Changes to a minibinder against a putative bacterial tRNA (cytidine(34)-2'-O)-methyltransferase

The target, a putative tRNA (cytidine(34)-2'-O)-methyltransferase, has the sequence: MEVVLFEPEIPANAGNVARTCVATGSKLTLIEPLGFFLSNRMLKRSGLDYWDKLDYQTKPDLESYLTAQKRPVYFFSSKATKSYTEIPFSDDDIYVFGSETKGLPPYLFDNYSERFYTLFQKKAVRCLNLSNTVAIVLYESWKHRDFC

The starting minibinder is: SGLKFLQLYNFQMDYREVPGGMAVIRKLERMHAANPNLSDEELIGILEEMYALLNEEDKAEARKFYREVFMQ

Modelled complex:
């Protein structure tokens, strides 16, 4: 499994995602620009032991990165109408999440709408934290392989 | 743009426990509240204020931040 964060803005969210990626054996790709700097203090605050164990990278451009991939790609957005539980989960999947305030670029939904999924929410709670959303998707995907 | 402000704010928050660090961070917040379109010169000035408070290890990180954000 791989998590791709598009232009992540909040260092605490990226740290929590990194922890979940280590726990699930997932790769992490951060698409630049980041709203934060991967400083020694940021890494220490979020857990150096998770970042040291994590297979992570930064990439300058989302579409160039995804176009080079031969693996299934799924996007997450509140605009989508299909539940994330409908994803035909496989162990080589790429899960793409938008930035905290801007989400994903609108052209992705226009071009790849059939690859877009959402987590259903009651109207009283409009947006889950990015790191919670990633954790839910990764554990659902891992469950489909009996946590192996 | 707002990106450089966000990057600087988040970078400086990593040093909030440094003596005087929160005062510099609050100054940046007040500057942004007064003008959301802070110039590179204004942002560099506030980075220099934090830099003066840092130990040598942390100063190395701040120099790397400056190169990556402002020198491109």
């Amino acid at each position: 499994m791989e998590v791709v964060l598009f232009e992540p803005e909040i260092p605490a969210n990226a740290g929590n995602v990194a922890r979940t990626c280590v726990a699930t054996g997932s790769k992490l790709t951060l698409i630049e620009p980041l709203g934060f700097f991967l400083s020694n203090r940021m890494l220490k605050r979020s857990g150096l032991d998770y970042w040291d164990k994590l297979d992570y990278q930064t990439k300058p451009d989302l579409e160039s990165y995804l176009t080079a991939q031969k693996r299934p790609v799924y996007f997450f957005s509140s605009k989508a109408t299909k539940s994330y539980t409908e994803i035909p989960f496989s162990d080589d999947d790429i899960y793409v999440f938008g930035s905290e305030t801007k989400g994903l670029p609108p052209y992705l939904f226009d071009n790849y709408s059939e690859r877009f999924y959402t987590l259903f929410q009651k109207k009283a709670v409009r947006c889950l934290n990015l790191s919670n959303t990633v954790a839910i998707v990764l554990y659902e995907s891992w469950k489909h392989r009996d946590f192996c | 743009s707002g990106l450089k402000f966000l990057q600087l704010y988040n970078f400086q928050m990593d040093y909030r426990e440094v003596p005087g660090g929160m005062a510099v961070i609050r100054k940046l917040e007040r500057m942004h509240a007064a003008n959301p379109n802070l110039s590179d010169e204004e942002l560099i000035g506030i980075l220099e204020e934090m830099y003066a408070l840092l130990n040598e290890e942390d100063k190395a990180e701040a120099r790397k931040f400056y190169r990556e954000v402002f020198m491109q």

All structures and outcomes here are computed predictions, not laboratory measurements.

In round 1, Tyr15Asp + Glu61Thr + Lys64Ile + Phe65Lys pushes predicted binding sharply downward. In the starting binder, Tyr15 lies against target Arg41, Glu61 hydrogen-bonds to the backbone of target Asn40, and Lys64 and Phe65 meet target Phe37. The variant has no reliable pose, and the four changes cannot be judged separately.

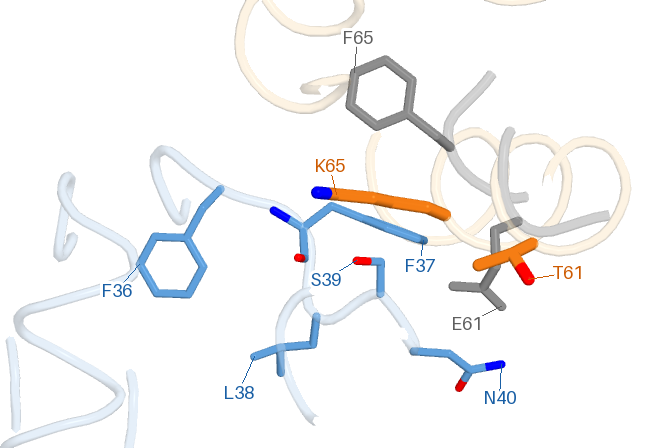
Glu61Thr and Phe65Lys overlaid on the earlier pose near target Phe37, Ser39 and Asn40, with old side chains gray, new ones orange and target residues blue. Throughout, dashed lines are the polar contacts of just the one model drawn; some don't hold up in repeat predictions, and the text doesn't count them.

When Lys64Glu is modeled in round 2, the complex is essentially unaffected, and the starting design remains the running best. Both side chains rest against target Phe37, suggesting that their carbon stems matter more than their charge.

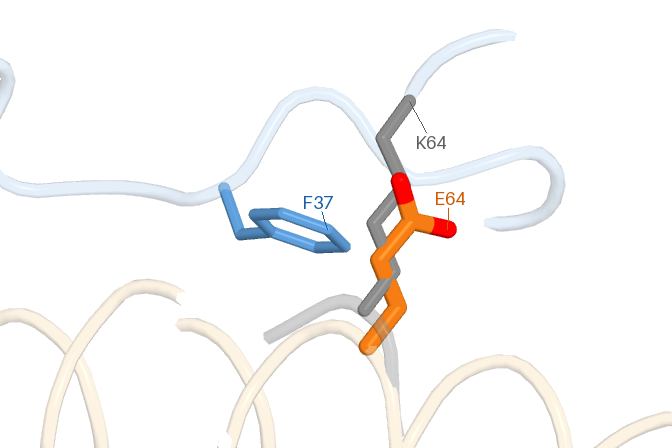
Lys64Glu beside target Phe37.

Round 3's Asp14Glu + Gly21Ala + Lys64Glu + Phe65Leu mutant is predicted to bind more avidly, and becomes the running best. On the binder's first helix, the longer Glu14 keeps the salt bridge to target Arg45, gives up a hydrogen bond to target Ser39, and gains packing and a backbone hydrogen bond with target Arg41. Leu65 still meets target Phe37, while Ala21 and Glu64 make no lasting contact. The extra reach at 14 may help, but this round does not isolate it.

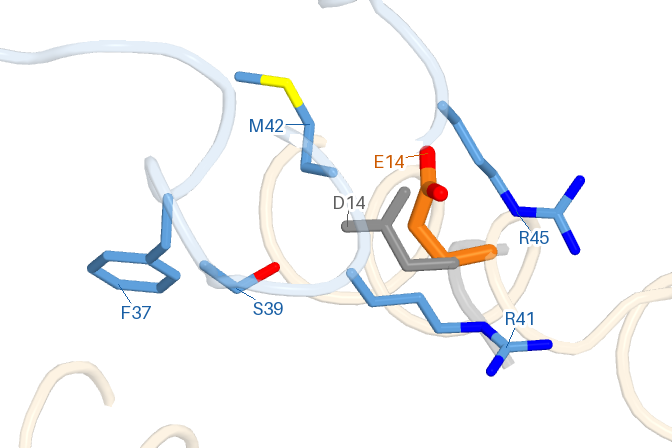
Asp14Glu with target Ser39, Arg41, Met42 and Arg45.

In round 4, Glu61Lys drives predicted binding steeply downward. Glu61, on the binder's fourth helix, only grazes target Ser39 in the running best, yet with lysine no dependable pose emerges. A positive charge near target Arg41 is plausibly unwelcome.

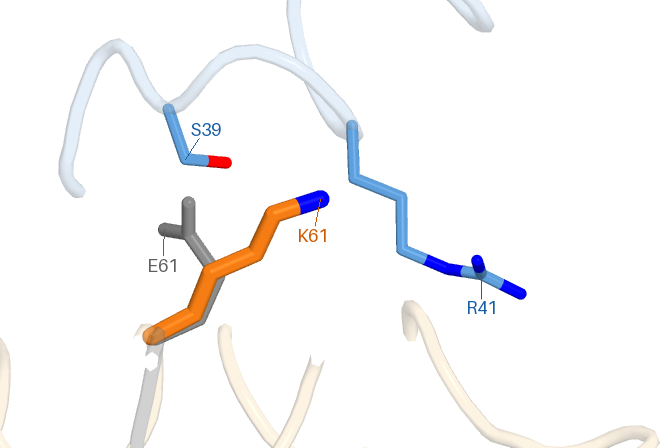
Glu61Lys overlaid on the earlier pose near target Ser39 and Arg41.

When Leu6Pro + Glu14Pro + Arg16Asn + Glu17Thr is modeled in round 5, the complex is severely destabilized. No convincing pose remains. Leu6 had rested on target Glu9 and Gly35, and Glu14 and Glu17 had formed salt bridges with target Arg45. Losing both acids probably outweighs removing the like charge of binder Arg16, and two prolines could distort the first helix.

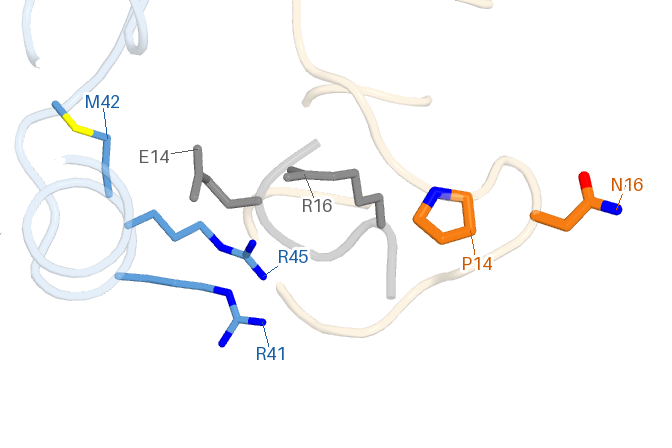
Glu14Pro and Arg16Asn overlaid on the earlier pose near target Arg41, Met42 and Arg45.

Round 6's Asn10Thr + Tyr15His + Glu61Arg + Glu68Asn mutant is expected to bind far less avidly than the running best. Its placement is uncertain. The changes remove Asn10, which hydrogen-bonds to the backbone of target Glu9 and Gly35, and alter the residues touching target Arg41, Ser39 and Phe37. Position 61 again turns positive, though any of the four could contribute.

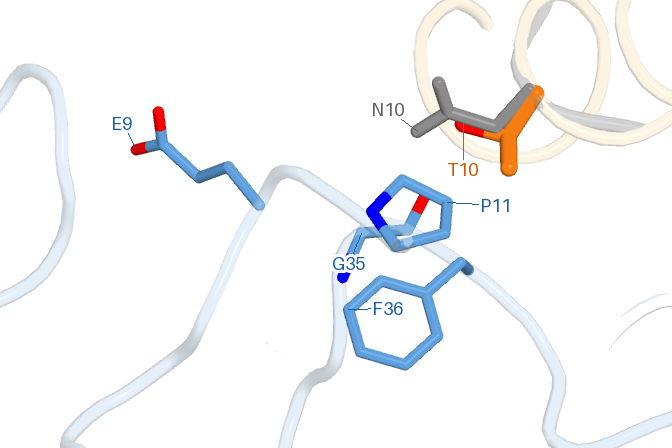
Asn10Thr overlaid on the earlier pose near target Glu9, Pro11, Gly35 and Phe36.

In round 7, Asp58Gln moves predicted binding downward. Asp58, on the fourth helix, only brushes target Arg41 here, although the two form a salt bridge in the starting design. Glutamine makes no lasting contact, so even a loose electrostatic attraction appears useful.

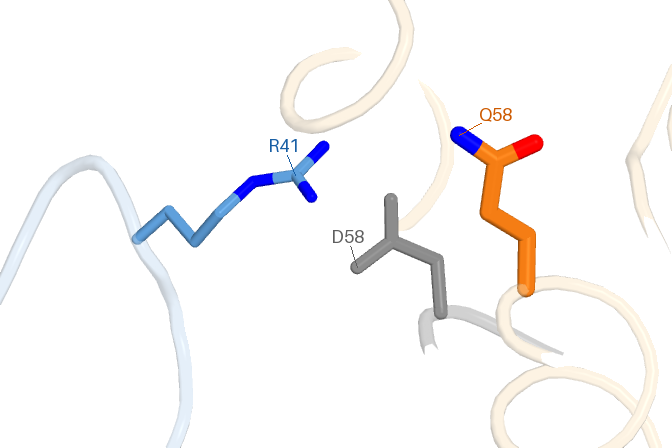
Asp58Gln near target Arg41.

When Glu68Trp is modeled in round 8, the complex is greatly stabilized, and this variant becomes the running best. From the binder's fifth helix, glutamate touches only target Phe37, whereas tryptophan spreads over target Leu34, Phe36 and Phe37. A broad aromatic ring likely suits this hydrophobic loop better than a carboxylate. Binder Glu61 also regains its hydrogen bond to the target Asn40 backbone.

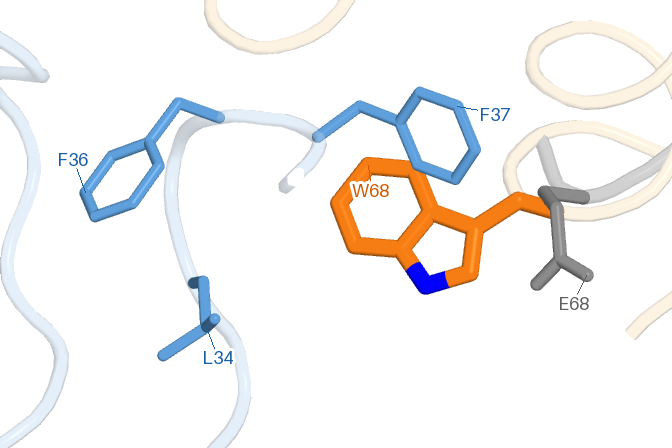
Glu68Trp with target Leu34, Phe36 and Phe37.

Round 9's Glu61Asn mutant should, by prediction, bind much less avidly than the running best. The hydrogen bond to the target Asn40 backbone disappears, and asparagine merely skims target Phe37 and Arg41. Together with the lysine result, this suggests that the position needs glutamate's reach, its negative charge, or both.

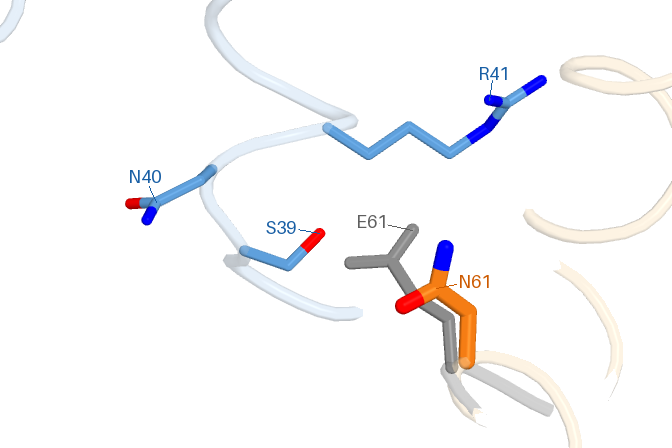
Glu61Asn near target Ser39, Asn40 and Arg41.

In round 10, Val69Ala shifts predicted binding upward, and the change is carried forward. Neither residue at this fifth-helix position holds a contact with the target, so the effect seems indirect. Binder Gln7 gains a backbone-to-backbone hydrogen bond with target Gly35 and packing on target Phe37, and Glu61 adds a hydrogen bond to target Asn40. Meanwhile, Trp68 loses target Phe36 and Phe37, and Glu64 loses Phe37. A smaller side chain may let the binder settle differently, but the contacts do not fully explain the gain.

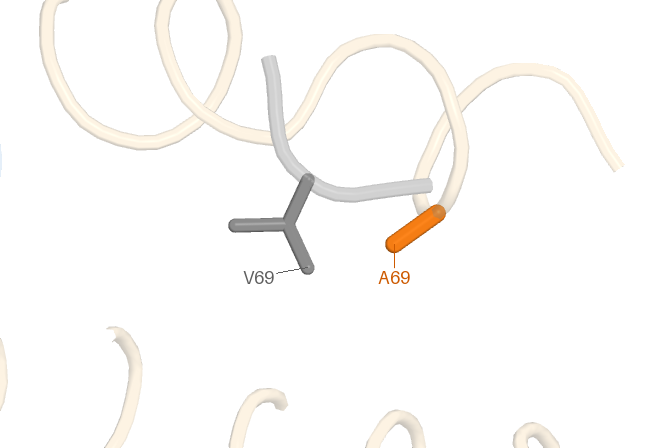
Val69Ala, with the old binder overlaid on the new pose and no target residue close enough to draw.

When Asn10Gln is modeled in round 11, the complex is strongly destabilized. Glutamine still lies against target Pro11 and Phe36 and hydrogen-bonds to the target Glu9 backbone, but the bond to target Gly35 is lost. One extra methylene apparently stops the amide from bridging both backbone sites.

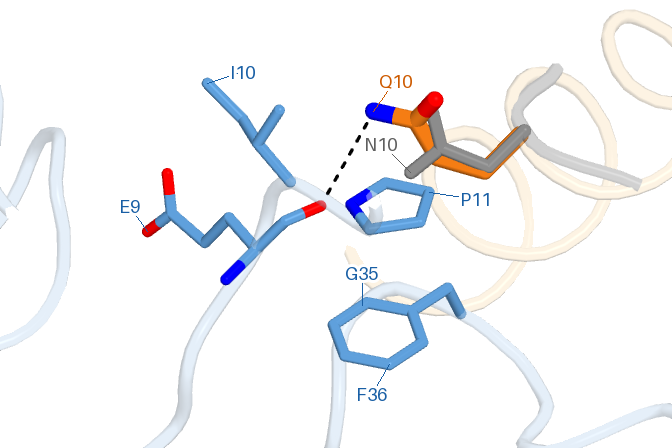
Asn10Gln with target Glu9, Pro11, Gly35 and Phe36.

Round 12's Glu14His mutant is predicted to bind far more weakly than the running best. Histidine touches target Met42 and Arg45 but loses the Arg45 salt bridge and the backbone hydrogen bonds with target Arg41 and Arg45. A new salt bridge from binder Glu57 to target Arg41 does not compensate, which points to a need for the acid at 14 itself.

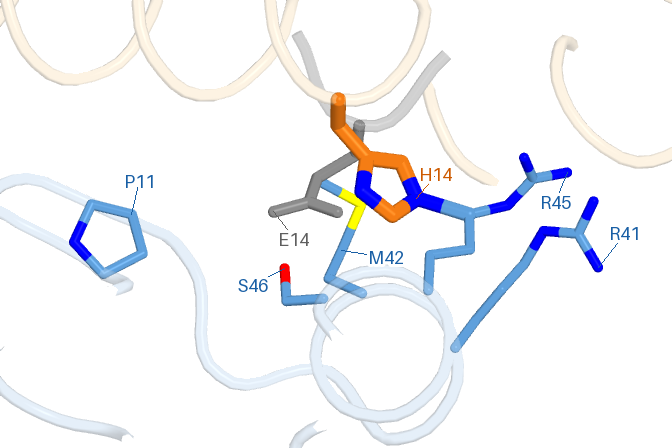
Glu14His with target Arg41, Met42 and Arg45.

In round 13, Leu6Val + Glu14Ser + Arg16Glu + Glu61Val sends predicted binding far downward. Val6 keeps target Gly35 but loses target Glu9, Ser14 hardly reaches target Met42 and Arg45, and Val61 has no hydrogen bonds to target Asn40. Glu16 removes a like charge near target Arg45 but finds no partner. Losing both glutamates is a likely cause, although the changes are not separated.

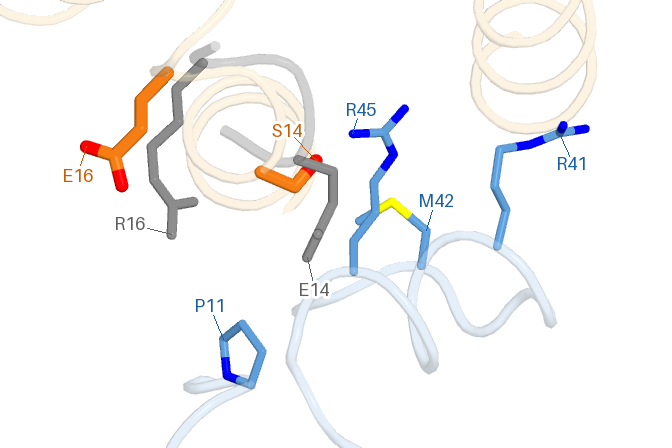
Glu14Ser and Arg16Glu near target Arg41, Met42 and Arg45.

When Asn10Tyr is modeled in round 14, the complex is heavily destabilized. No trustworthy pose is found. The bulky ring probably cannot fit where the small amide links the backbones of target Glu9 and Gly35, consistent with the tight fit implied by glutamine.

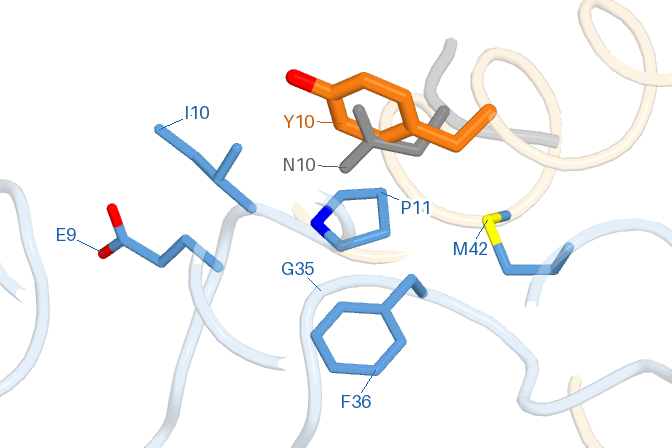
Asn10Tyr near target Glu9, Pro11, Gly35 and Phe36.

Round 15's Glu14Trp mutant is expected to bind much less avidly than the running best. Tryptophan covers target Pro11, Arg41, Met42 and Arg45 and keeps the backbone hydrogen bond with Arg41, but loses both the salt bridge and the hydrogen bond with Arg45. Wider packing seems no substitute for charge pairing here.

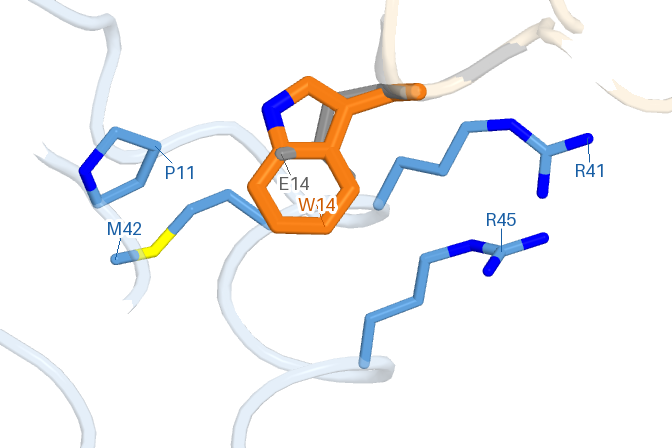
Glu14Trp with target Pro11, Arg41, Met42 and Arg45.

In round 16, Leu65Phe leaves predicted binding about where it was, so leucine stays. Either hydrophobic side chain rests on target Phe37. Binder Trp68 regains target Phe36 and Phe37 while Gln7 and Glu61 each lose a hydrogen bond, and these shifts may roughly cancel.

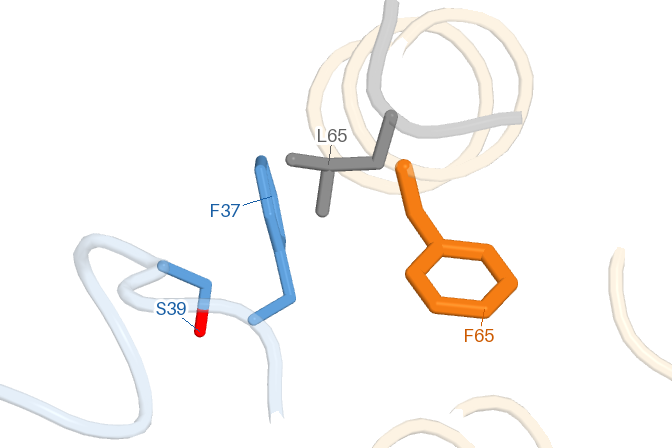
Leu65Phe near target Phe37 and Ser39.

When Glu14Asp + Tyr15Glu + Glu17Gln + Glu61Gln is modeled in round 17, the complex is markedly destabilized. The binder has no well-defined position. The starting design accommodates Asp14, so suspicion falls more on losing Tyr15 against target Arg41, the Glu17 salt bridge to target Arg45, and the charge at 61. None is tested alone.

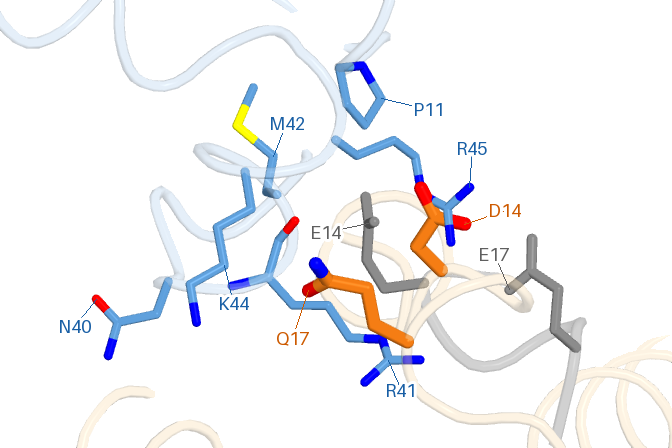
Glu14Asp and Glu17Gln overlaid on the earlier pose near target Arg41, Met42 and Arg45.

The best design overall comes from round 10 and carries Asp14Glu + Gly21Ala + Lys64Glu + Phe65Leu + Glu68Trp + Val69Ala. It is predicted to bind far better than the start, with a confidently modeled interface.

Its sequence is: SGLKFLQLYNFQMEYREVPGAMAVIRKLERMHAANPNLSDEELIGILEEMYALLNEEDKAEARELYRWAFMQ

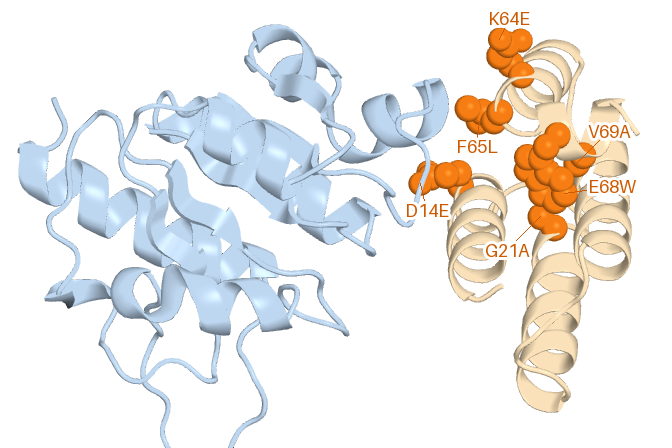
The whole final complex, with the target pale blue, the binder pale orange and side chains that differ from the start as orange spheres.

The predictions favor a binder that combines precise hydrogen bonds, acidic side chains and hydrophobic cover. Along the first helix, Leu3, Leu6 and Gln7 lie against target Glu9 and the loop from Pro33 to Phe37, while position 10 needs the short amide of asparagine to bridge the backbones of target Glu9 and Gly35. The target helix bearing Asn40, Arg41 and Arg45 favors acids, above all binder Glu14 and Glu61, supported by Asp58. Binder Tyr15 and Glu17 also contact this helix, though their individual value is untested.

Around target Phe37, which binder Phe11 and Tyr66 also touch, the predictions accept leucine or phenylalanine at 65 and either lysine or glutamate at 64. They favor alanine over valine at 69 and tryptophan over glutamate at 68, although the tryptophan's contacts do not persist in the final model. They disfavor larger residues at 10, aromatic replacements at 14, a positive or shorter neutral side chain at 61, neutralizing 58 and, less certainly, prolines in the first helix.